Nanobody variants against an HPr family phosphocarrier protein

Target, an HPr family phosphocarrier protein from Eubacteriales: MIKVPVNFKRTEDAVEFVKIANEYPFQMDLASGSRIVDAKSLLGTIAISQAEGLSLRIYSNPSPSTEQLLNAMQNYL

Starting nanobody, numbered sequentially rather than by an antibody scheme: QLQLVESGGGLVQAGGSMRLSCAASRNIDLFFMGWHRQAPGKQRELVAKIILSLPFYADSVKGRFTISRDNTKNTVYLQMNSLKVEDTAVYYCAARDLDTEDEYWGQGTQVTVSS

Here is the predicted structure of the unmutated complex.
């Protein structure tokens, strides 16, 4: 599992983030403490987007495709 | 436990170049690596990080600094070009375990840029 800190400055960041997440086959969650939402859920991502200590969890080992995903999301890393 | 030791700091004139190294005590393949700096009287700030092979930079250093890693040598580098007086700071190497999120820090190396 890959855990990487994420940050959203604006609500529209969550919209674009979820759009990118849905382009990849990985199971992914956003987490802040005990709060966990599906990173592919727009409503879930908006609800957690302003939480402190926000982290993306990618349920995969590091690979070329996880690197491609992280590159696509670079504005939020 | 991971130990990080920075080297390569010192005095350099403005417009000059310097390369920092960070030696890790063990394999860093599964760590996100980064460089932070702290100028006197300021908060520590991220300079650059490398997430797997992907480099990221603070706006203040883009185009001048390059982070790289050599996992076979357990070493991370920061190449600093076109140095400015405002780059004067203590530079810290940092590592974050990509699975546990544990963080590790070096003791820092001083970089002083003279005009």
């Amino acid at each position: 599992m890959i855990k990487v800190p994420v940050n959203f400055k604006r609500t529209e960041d969550a919209v674009e983030f979820v759009k990118i997440a849905n382009e990849y086959p990985f199971q992914m969650d956003l987490a802040s403490g005990s709060r966990i939402v599906d990173a592919k859920s727009l409503l879930g991502t908006i609800a957690i987007s302003q939480a402190e200590g926000l982290s993306l969890r990618i349920y995969s080992n590091p690979s070329p495709s996880t690197e491609q995903l992280l590159n696509a999301m670079q504005n939020y890393l | 436990q991971l130990q990080l030791v920075e080297s390569g700091g010192g005095l350099v004139q403005a417009g000059g170049s310097m390369r920092l190294s960070c030696a890790a005590s063990r394999n860093i393949d599964l760590f996100f690596m980064g460089w932070h700096r702290q100028a006197p009287g300021k908060q520590r700030e991220l300079v650059a990080k490398i997430i797997l092979s992907l480099p990221f930079y603070a706006d203040s250093v883009k185009g001048r600094f390059t982070i790289s890693r050599d996992n076979t040598k357990n070493t991370v580098y920061l190449q600093m070009n076109s140095l400015k007086v405002e780059d004067t700071a203590v530079y810290y190497c940092a590592a974050r375990d990509l699975d546990t999120e544990d963080e590790y820090w070096g003791q820092g190396t001083q970089v002083t840029v003279s005009s």

All structures and effects on binding here are computed predictions about the interface, not measurements.

Design 1. The starting nanobody is the first parent, and it takes L30->Y in CDR1. Judged against the parent, the variant's predicted hold on the target is neither firmer nor looser. Leucine and tyrosine both rest against target P62, so the aromatic ring appears to add nothing that the smaller side chain does not already supply. L30 stays.

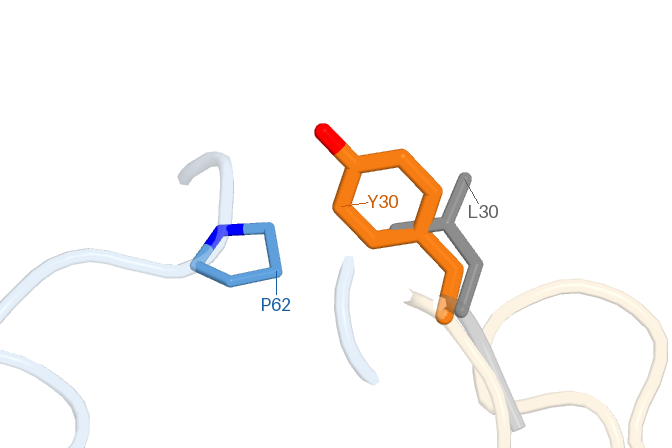
Binder L30->Y beside target P62, with the old side chain in gray, the new one in orange and the target in blue. Only one of the repeated predictions is pictured each time, with dashes for its possible hydrogen bonds; the discussion ignores those that don't recur across predictions.

Design 2. Adding F32->D in CDR1 and S53->N in CDR2 to the binder is expected to make binding much weaker. In the parent, F32 lies against target V4 and S53 hydrogen-bonds to target E67. The variant cannot be placed reliably, so its contacts are unknown. A charge beside a valine is plausibly costly, but either replacement could be responsible. Neither is kept.

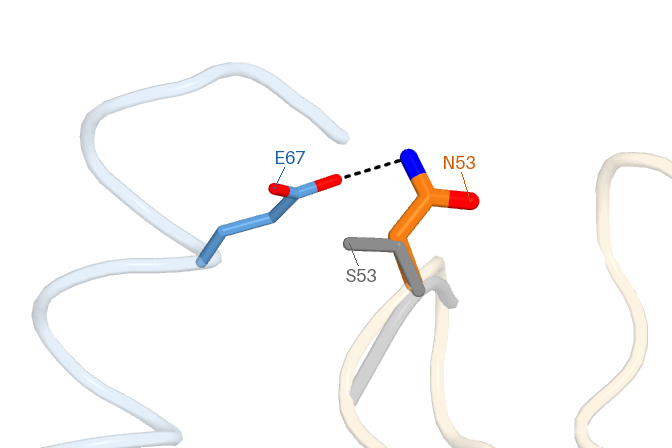
Binder S53->N, shown with target E67.

Design 3. For the D99->L variant, in CDR3, we'd expect binding to be far weaker than the parent's. Binder D99 makes a backbone hydrogen bond with target K3. Leucine could in principle preserve a backbone bond, and with no dependable model of the new complex, the contacts leave the loss unexplained. The replacement is dropped.

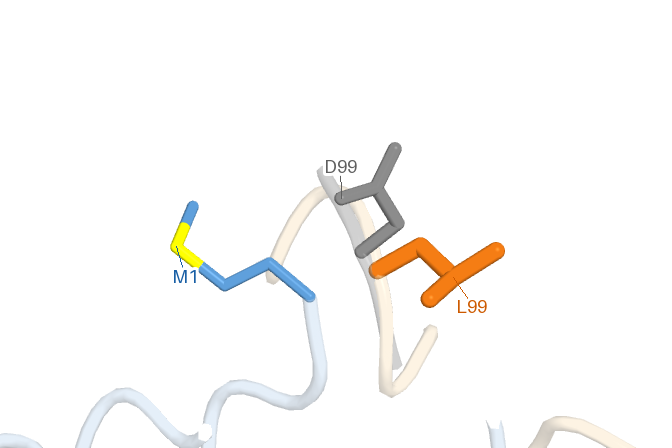
Binder D99->L, shown with target M1.

Design 4. In comparison to the parent, the binder carrying F56->Y and E101->R shows a large loss of predicted affinity. Parent F56 sits against target Q74 and L77, while E101 lies along target K3 and hydrogen-bonds to target S55. The variant's placement is uncertain. Arginine may be repelled by the lysine, though its effect cannot be separated from that of the added tyrosine hydroxyl. The parent stands.

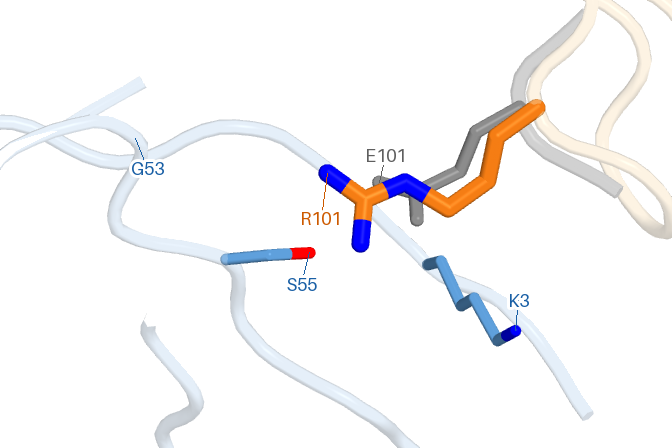
Binder E101->R, overlaid on the parent's pose, with target K3, G53 and S55.

Design 5. L52->V and R96->Y on the binder: computed binding sharply down versus the parent. Each original residue meets a target proline, L52 at P62 and R96 at P5. Valine shortens one side chain, and tyrosine trades a flexible cation for a rigid ring, but no trustworthy pose shows which matters. Both are discarded.

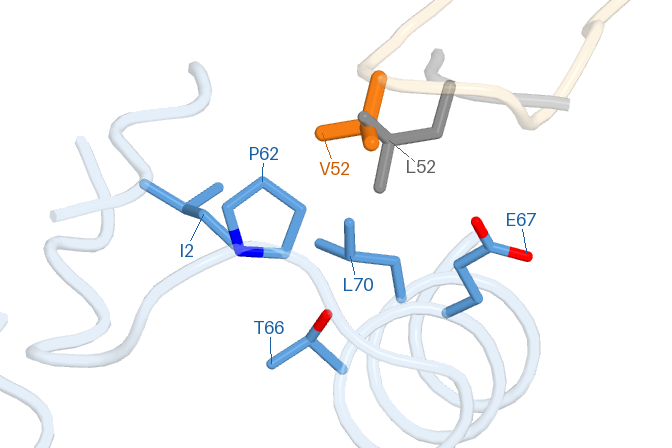
Binder L52->V among target I2, P62, T66, E67 and L70.

Design 6. Should the binder carry F32->V and F56->M, its affinity is predicted to fall. The parent's rings touch target V4, from position 32, and target Q74 and L77, from position 56. Both replacements are nonpolar, which suggests that hydrophobicity alone is insufficient at one site or both. The new contacts cannot be assigned with confidence, and the parent is unchanged.

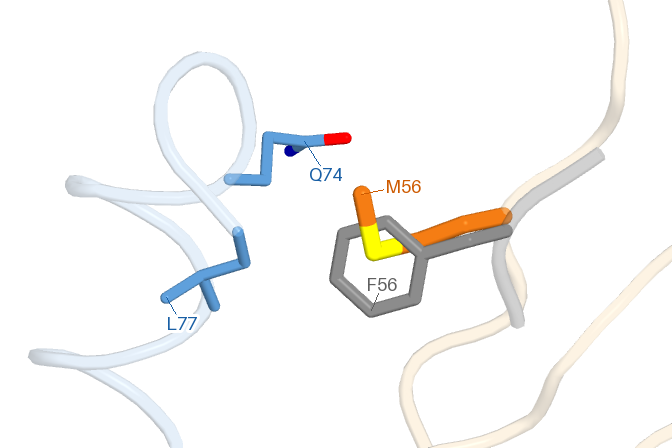
Binder F56->M, shown with target Q74 and L77.

Design 7. Judged against the parent, the variant with F32->L and E101->D has a far looser predicted hold on the target. Leucine replaces the ring that meets target V4. Aspartate keeps the charge of binder E101 but is a carbon shorter, so it might not reach target K3 and S55. With paired replacements and no reliable pose, this remains conjecture. Neither is carried forward.

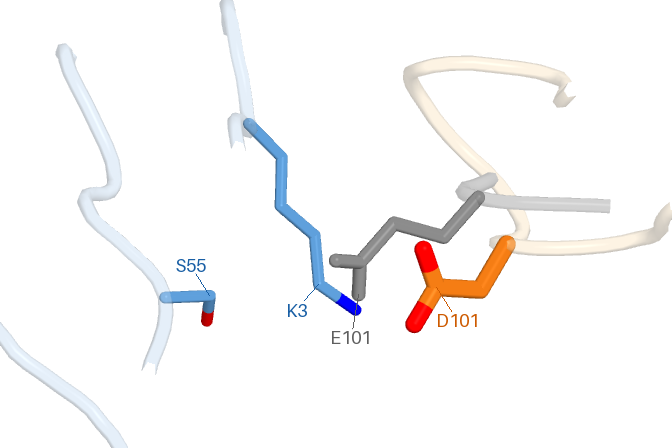
Binder E101->D, shown with target K3 and S55.

Design 8. Adding D99->Y to the binder should make modelled binding tighter. Tyrosine keeps the backbone hydrogen bond with target K3, adds packing against target M1 and I2, and hydrogen-bonds to target N61. Elsewhere, binder I51 loses contact with target L77. Since leucine fares badly at position 99, the gain probably reflects the ring's shape and polar tip more than removal of the charge. This design becomes the parent.

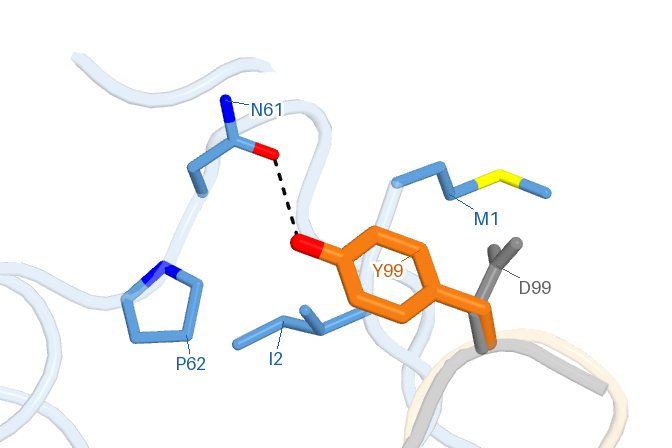
Binder D99->Y among target M1, I2, N61 and P62.

Design 9. For the variant with F56->I and L98->M, we'd expect binding to be much stronger than the parent's. Binder I56 keeps target L77 but gives up Q74. Binder M98, like leucine, touches target I2 and pairs backbone to backbone with K3. Binder L52 picks up target L70, while binder S53 loses a backbone hydrogen bond with target E67 and binder L54 leaves target E67 and L70. These shifts do not readily explain so large a gain or assign it to one replacement. Both pass into the new parent.

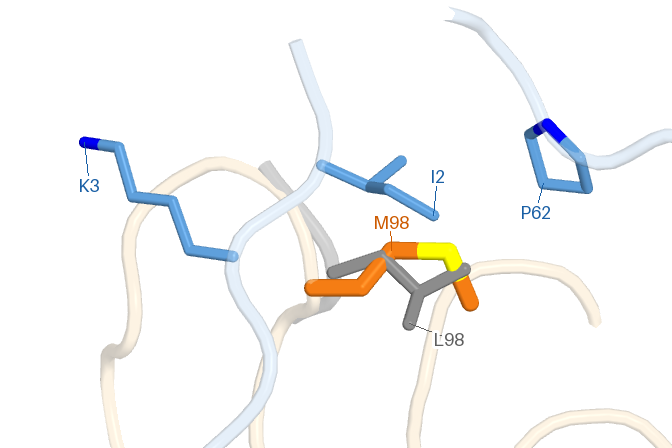
Binder L98->M, shown with target I2, K3 and P62.

Design 10. In comparison to the parent, the binder carrying F32->N and I56->M shows a steep loss of computed affinity. F32 in this parent covers target V4 and P5, whereas asparagine only grazes K3 and P5. Binder M56 still reaches target L77, and binder L54 regains target L70. Lost nonpolar packing at position 32 is a plausible cause, although methionine may contribute. Neither is kept.

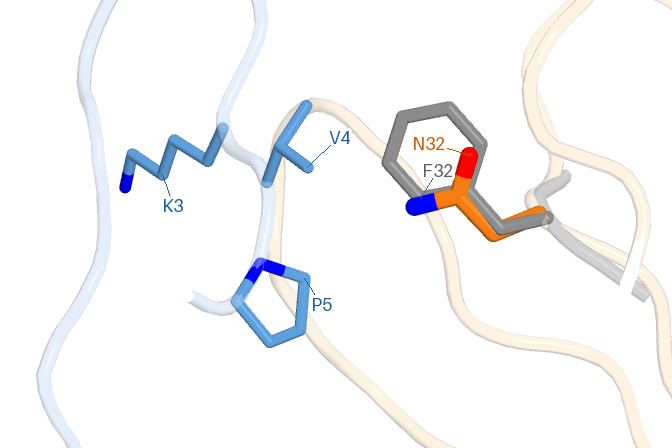
Binder F32->N, shown with target K3, V4 and P5.

Design 11. F32->D and K49->A on the binder: predicted binding far down versus the parent. Aspartate gives up the ring's packing against target V4 and P5 for marginal contact with K3 and P5. Binder K49 only brushes target L77, and alanine makes no lasting contact. Binder I51 gains target V4 and L77, and binder L54 gains target L70, evidently without compensating. The contacts point toward position 32, though the pairing prevents proof. The parent stands.

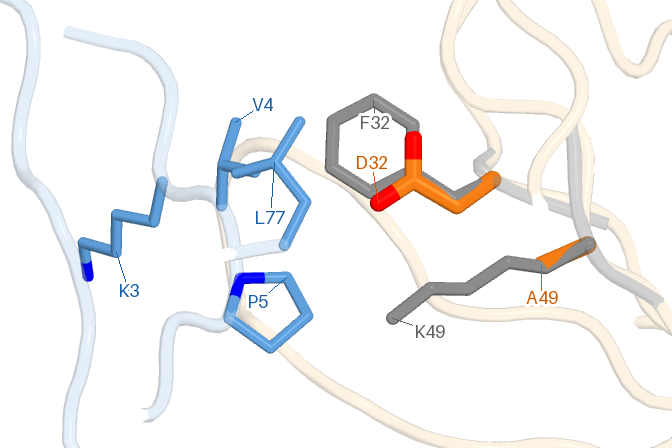
Binder F32->D and K49->A, with target K3, V4, P5 and L77.

Design 12. Should the binder carry Y99->F, its affinity is expected to fall. Phenylalanine retains target M1 and the backbone bond with K3, but it has no hydroxyl to bond to target N61. Both it and binder M98 also lose contact with target I2. The hydroxyl therefore seems to help directly, and perhaps also by positioning the loop. Y99 stays.

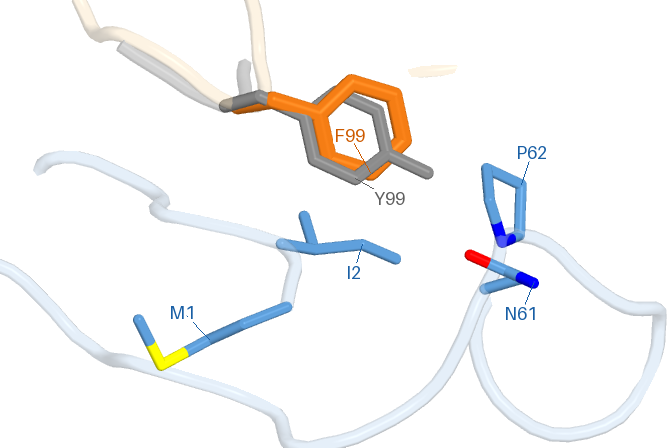
Binder Y99->F among target M1, I2, N61 and P62.

Design 13. Judged against the parent, the Y99->V variant's modelled hold on the target is much looser. Valine scarcely reaches target M1 and K3, and tyrosine's packing and hydrogen bonds disappear, although binder I51 gains target L77. Together with the leucine and phenylalanine results, this suggests that a ring does part of tyrosine's job and a branched aliphatic side chain very little. Valine is dropped.

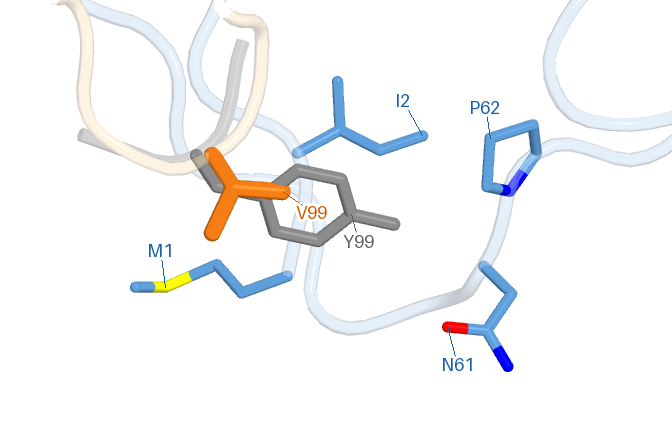
Binder Y99->V among target M1, I2, N61 and P62.

Design 14. Adding E101->Q to the binder is predicted to make binding far weaker. Glutamine still lies along target K3, but its hydrogen bond goes to the K3 backbone instead of target S55. Binder Y99 loses target I2 and its backbone bond with K3, and binder F32 loses target P5. Binder I51 and L54 gain target L77 and L70, respectively. As size hardly changes, the carboxylate itself likely matters, accepting the serine's hydrogen bond and complementing the lysine's charge. E101 stays.

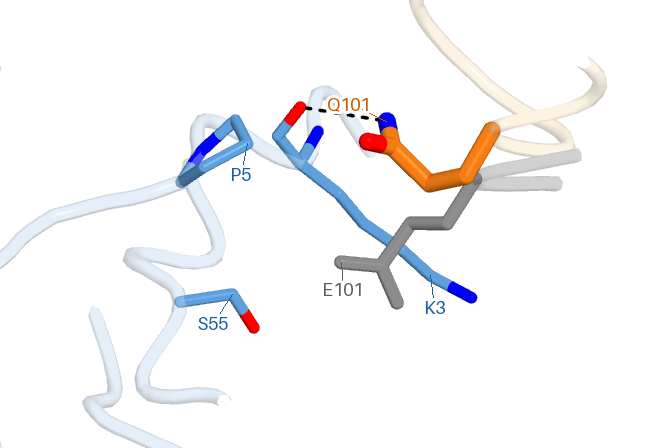
Binder E101->Q, shown with target K3, P5 and S55.

Design 15. For the F32->I variant, we'd expect binding to be stronger than the parent's. Isoleucine keeps target V4 and releases P5. Around it, binder I51 gains target V4 and L77 and binder L30 gains target P62, while binder L52 loses target L70. The more compact side chain may let its neighbours settle closer while still covering the valine. This design becomes the parent.

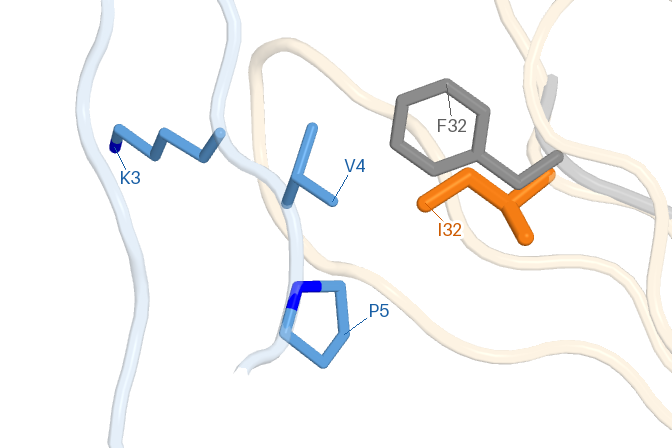
Binder F32->I, shown with target K3, V4 and P5.

Design 16. In comparison to the parent, the binder carrying I32->L and S53->W shows a large loss of predicted affinity. Leucine meets target P5 instead of V4. Tryptophan rests against target E67 and hydrogen-bonds to it, but lacks serine's additional backbone bond, and binder L52 loses its contact with that glutamate. Altered branching at position 32, extra bulk at 53, or both could be the cause. Neither is kept.

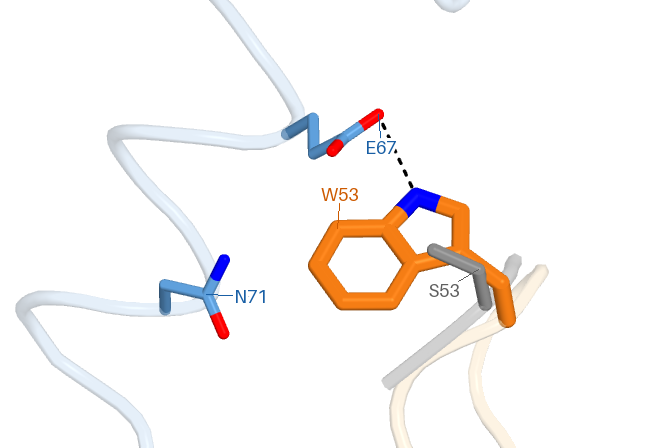
Binder S53->W, shown with target E67 and N71.

Design 17. L52->R on the binder: computed binding about flat versus the parent. Arginine preserves leucine's contacts with target P62 and E67 and adds a salt bridge to E67, while binder S53 loses its backbone bond with the same residue. The bridge may simply offset that loss and the cost of stripping water from the charges. L52 stays.

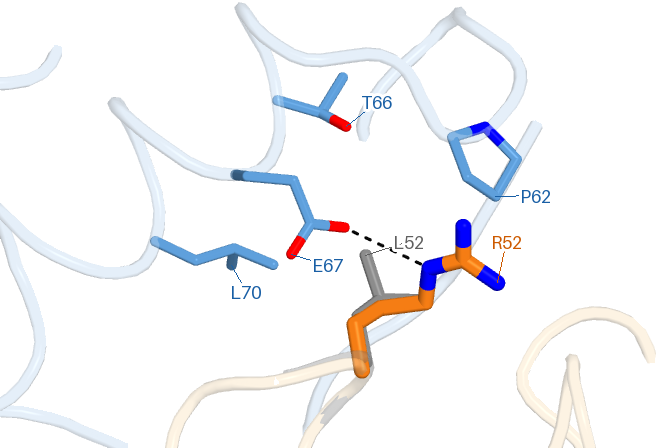
Binder L52->R among target P62, T66, E67 and L70.

Design 18. Should the binder carry M98->L, its affinity is predicted to hold steady. Either residue touches target I2 and pairs with the K3 backbone, though with leucine, binder L30 slips off target P62. This reversal suggests that F56->I supplies most of the gain in design 9, with the caveat that position 32 has changed since then. M98 stays.

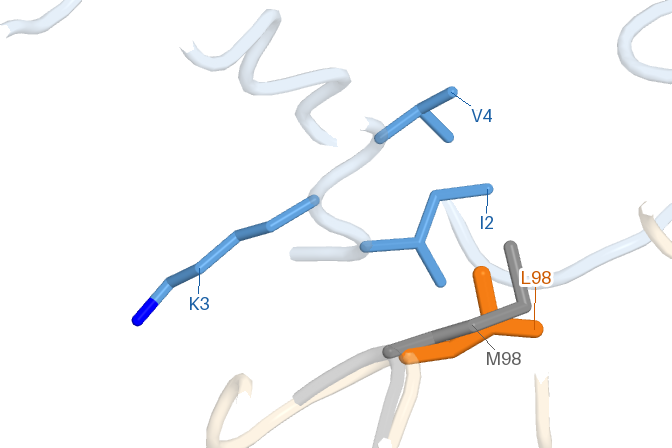
Binder M98->L, shown with target I2, K3 and V4.

Design 19. Judged against the parent, the L54->A variant's predicted hold on the target is looser. Leucine spans L70, N71 and Q74 on the target helix, and alanine reaches only L70 and N71. Binder P55 gains a backbone hydrogen bond with target Q74, and binder I32 and L52 gain target P5 and L70, respectively, but binder S53 loses its backbone bond with target E67. The rearrangement apparently cannot replace leucine's coverage of the helix. L54 stays.

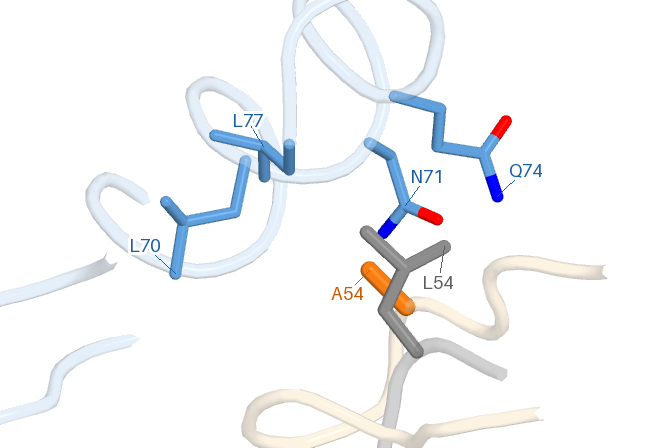
Binder L54->A among target L70, N71, Q74 and L77.

The best overall is design 15, which carries F32->I, F56->I, L98->M and D99->Y. Its interface is modelled with confidence, and its predicted binding is far stronger than the starting nanobody's.

Final sequence: QLQLVESGGGLVQAGGSMRLSCAASRNIDLFIMGWHRQAPGKQRELVAKIILSLPIYADSVKGRFTISRDNTKNTVYLQMNSLKVEDTAVYYCAARDMYTEDEYWGQGTQVTVSS

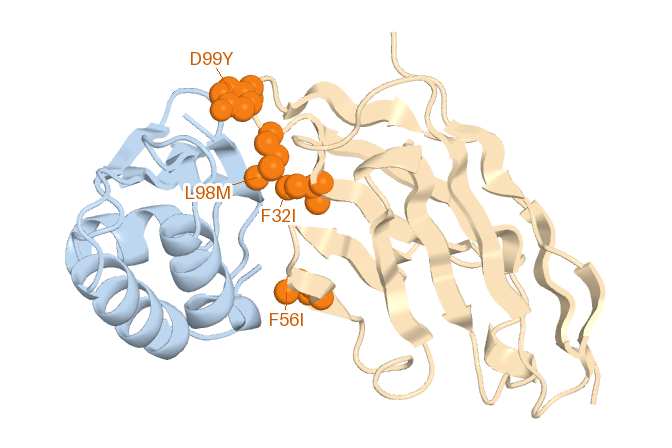
The whole final complex, with the target in pale blue, the binder in pale orange and the side chains that differ from the start as orange spheres.

The predictions favor a binder whose CDR3 runs along the target's N-terminal strand and hydrogen-bonds to the K3 backbone. Binder position 98 can be methionine or leucine. Position 99 does best with tyrosine, whose ring covers target M1 and I2 while its hydroxyl reaches N61. Position 101 favors glutamate, set against target K3 and S55.

Beside this, the predictions favor isoleucine at binder position 32, against target V4, and probably at 56, against target L77, with binder I51 touching both target residues. Along the target helix, leucine serves better than alanine at binder position 54. Binder S53 bonds to target E67 and binder R96 meets target P5, though neither is tested alone. There is latitude near target P62, where binder position 30 accepts tyrosine and 52 accepts arginine without predicted gain.

The clearest things to avoid in the binder are leucine or valine at 99, loss of the tyrosine hydroxyl there, loss of the charge at 101 and a short side chain at 54. Polar residues at 32 also look unfavorable, although that evidence comes only from paired replacements.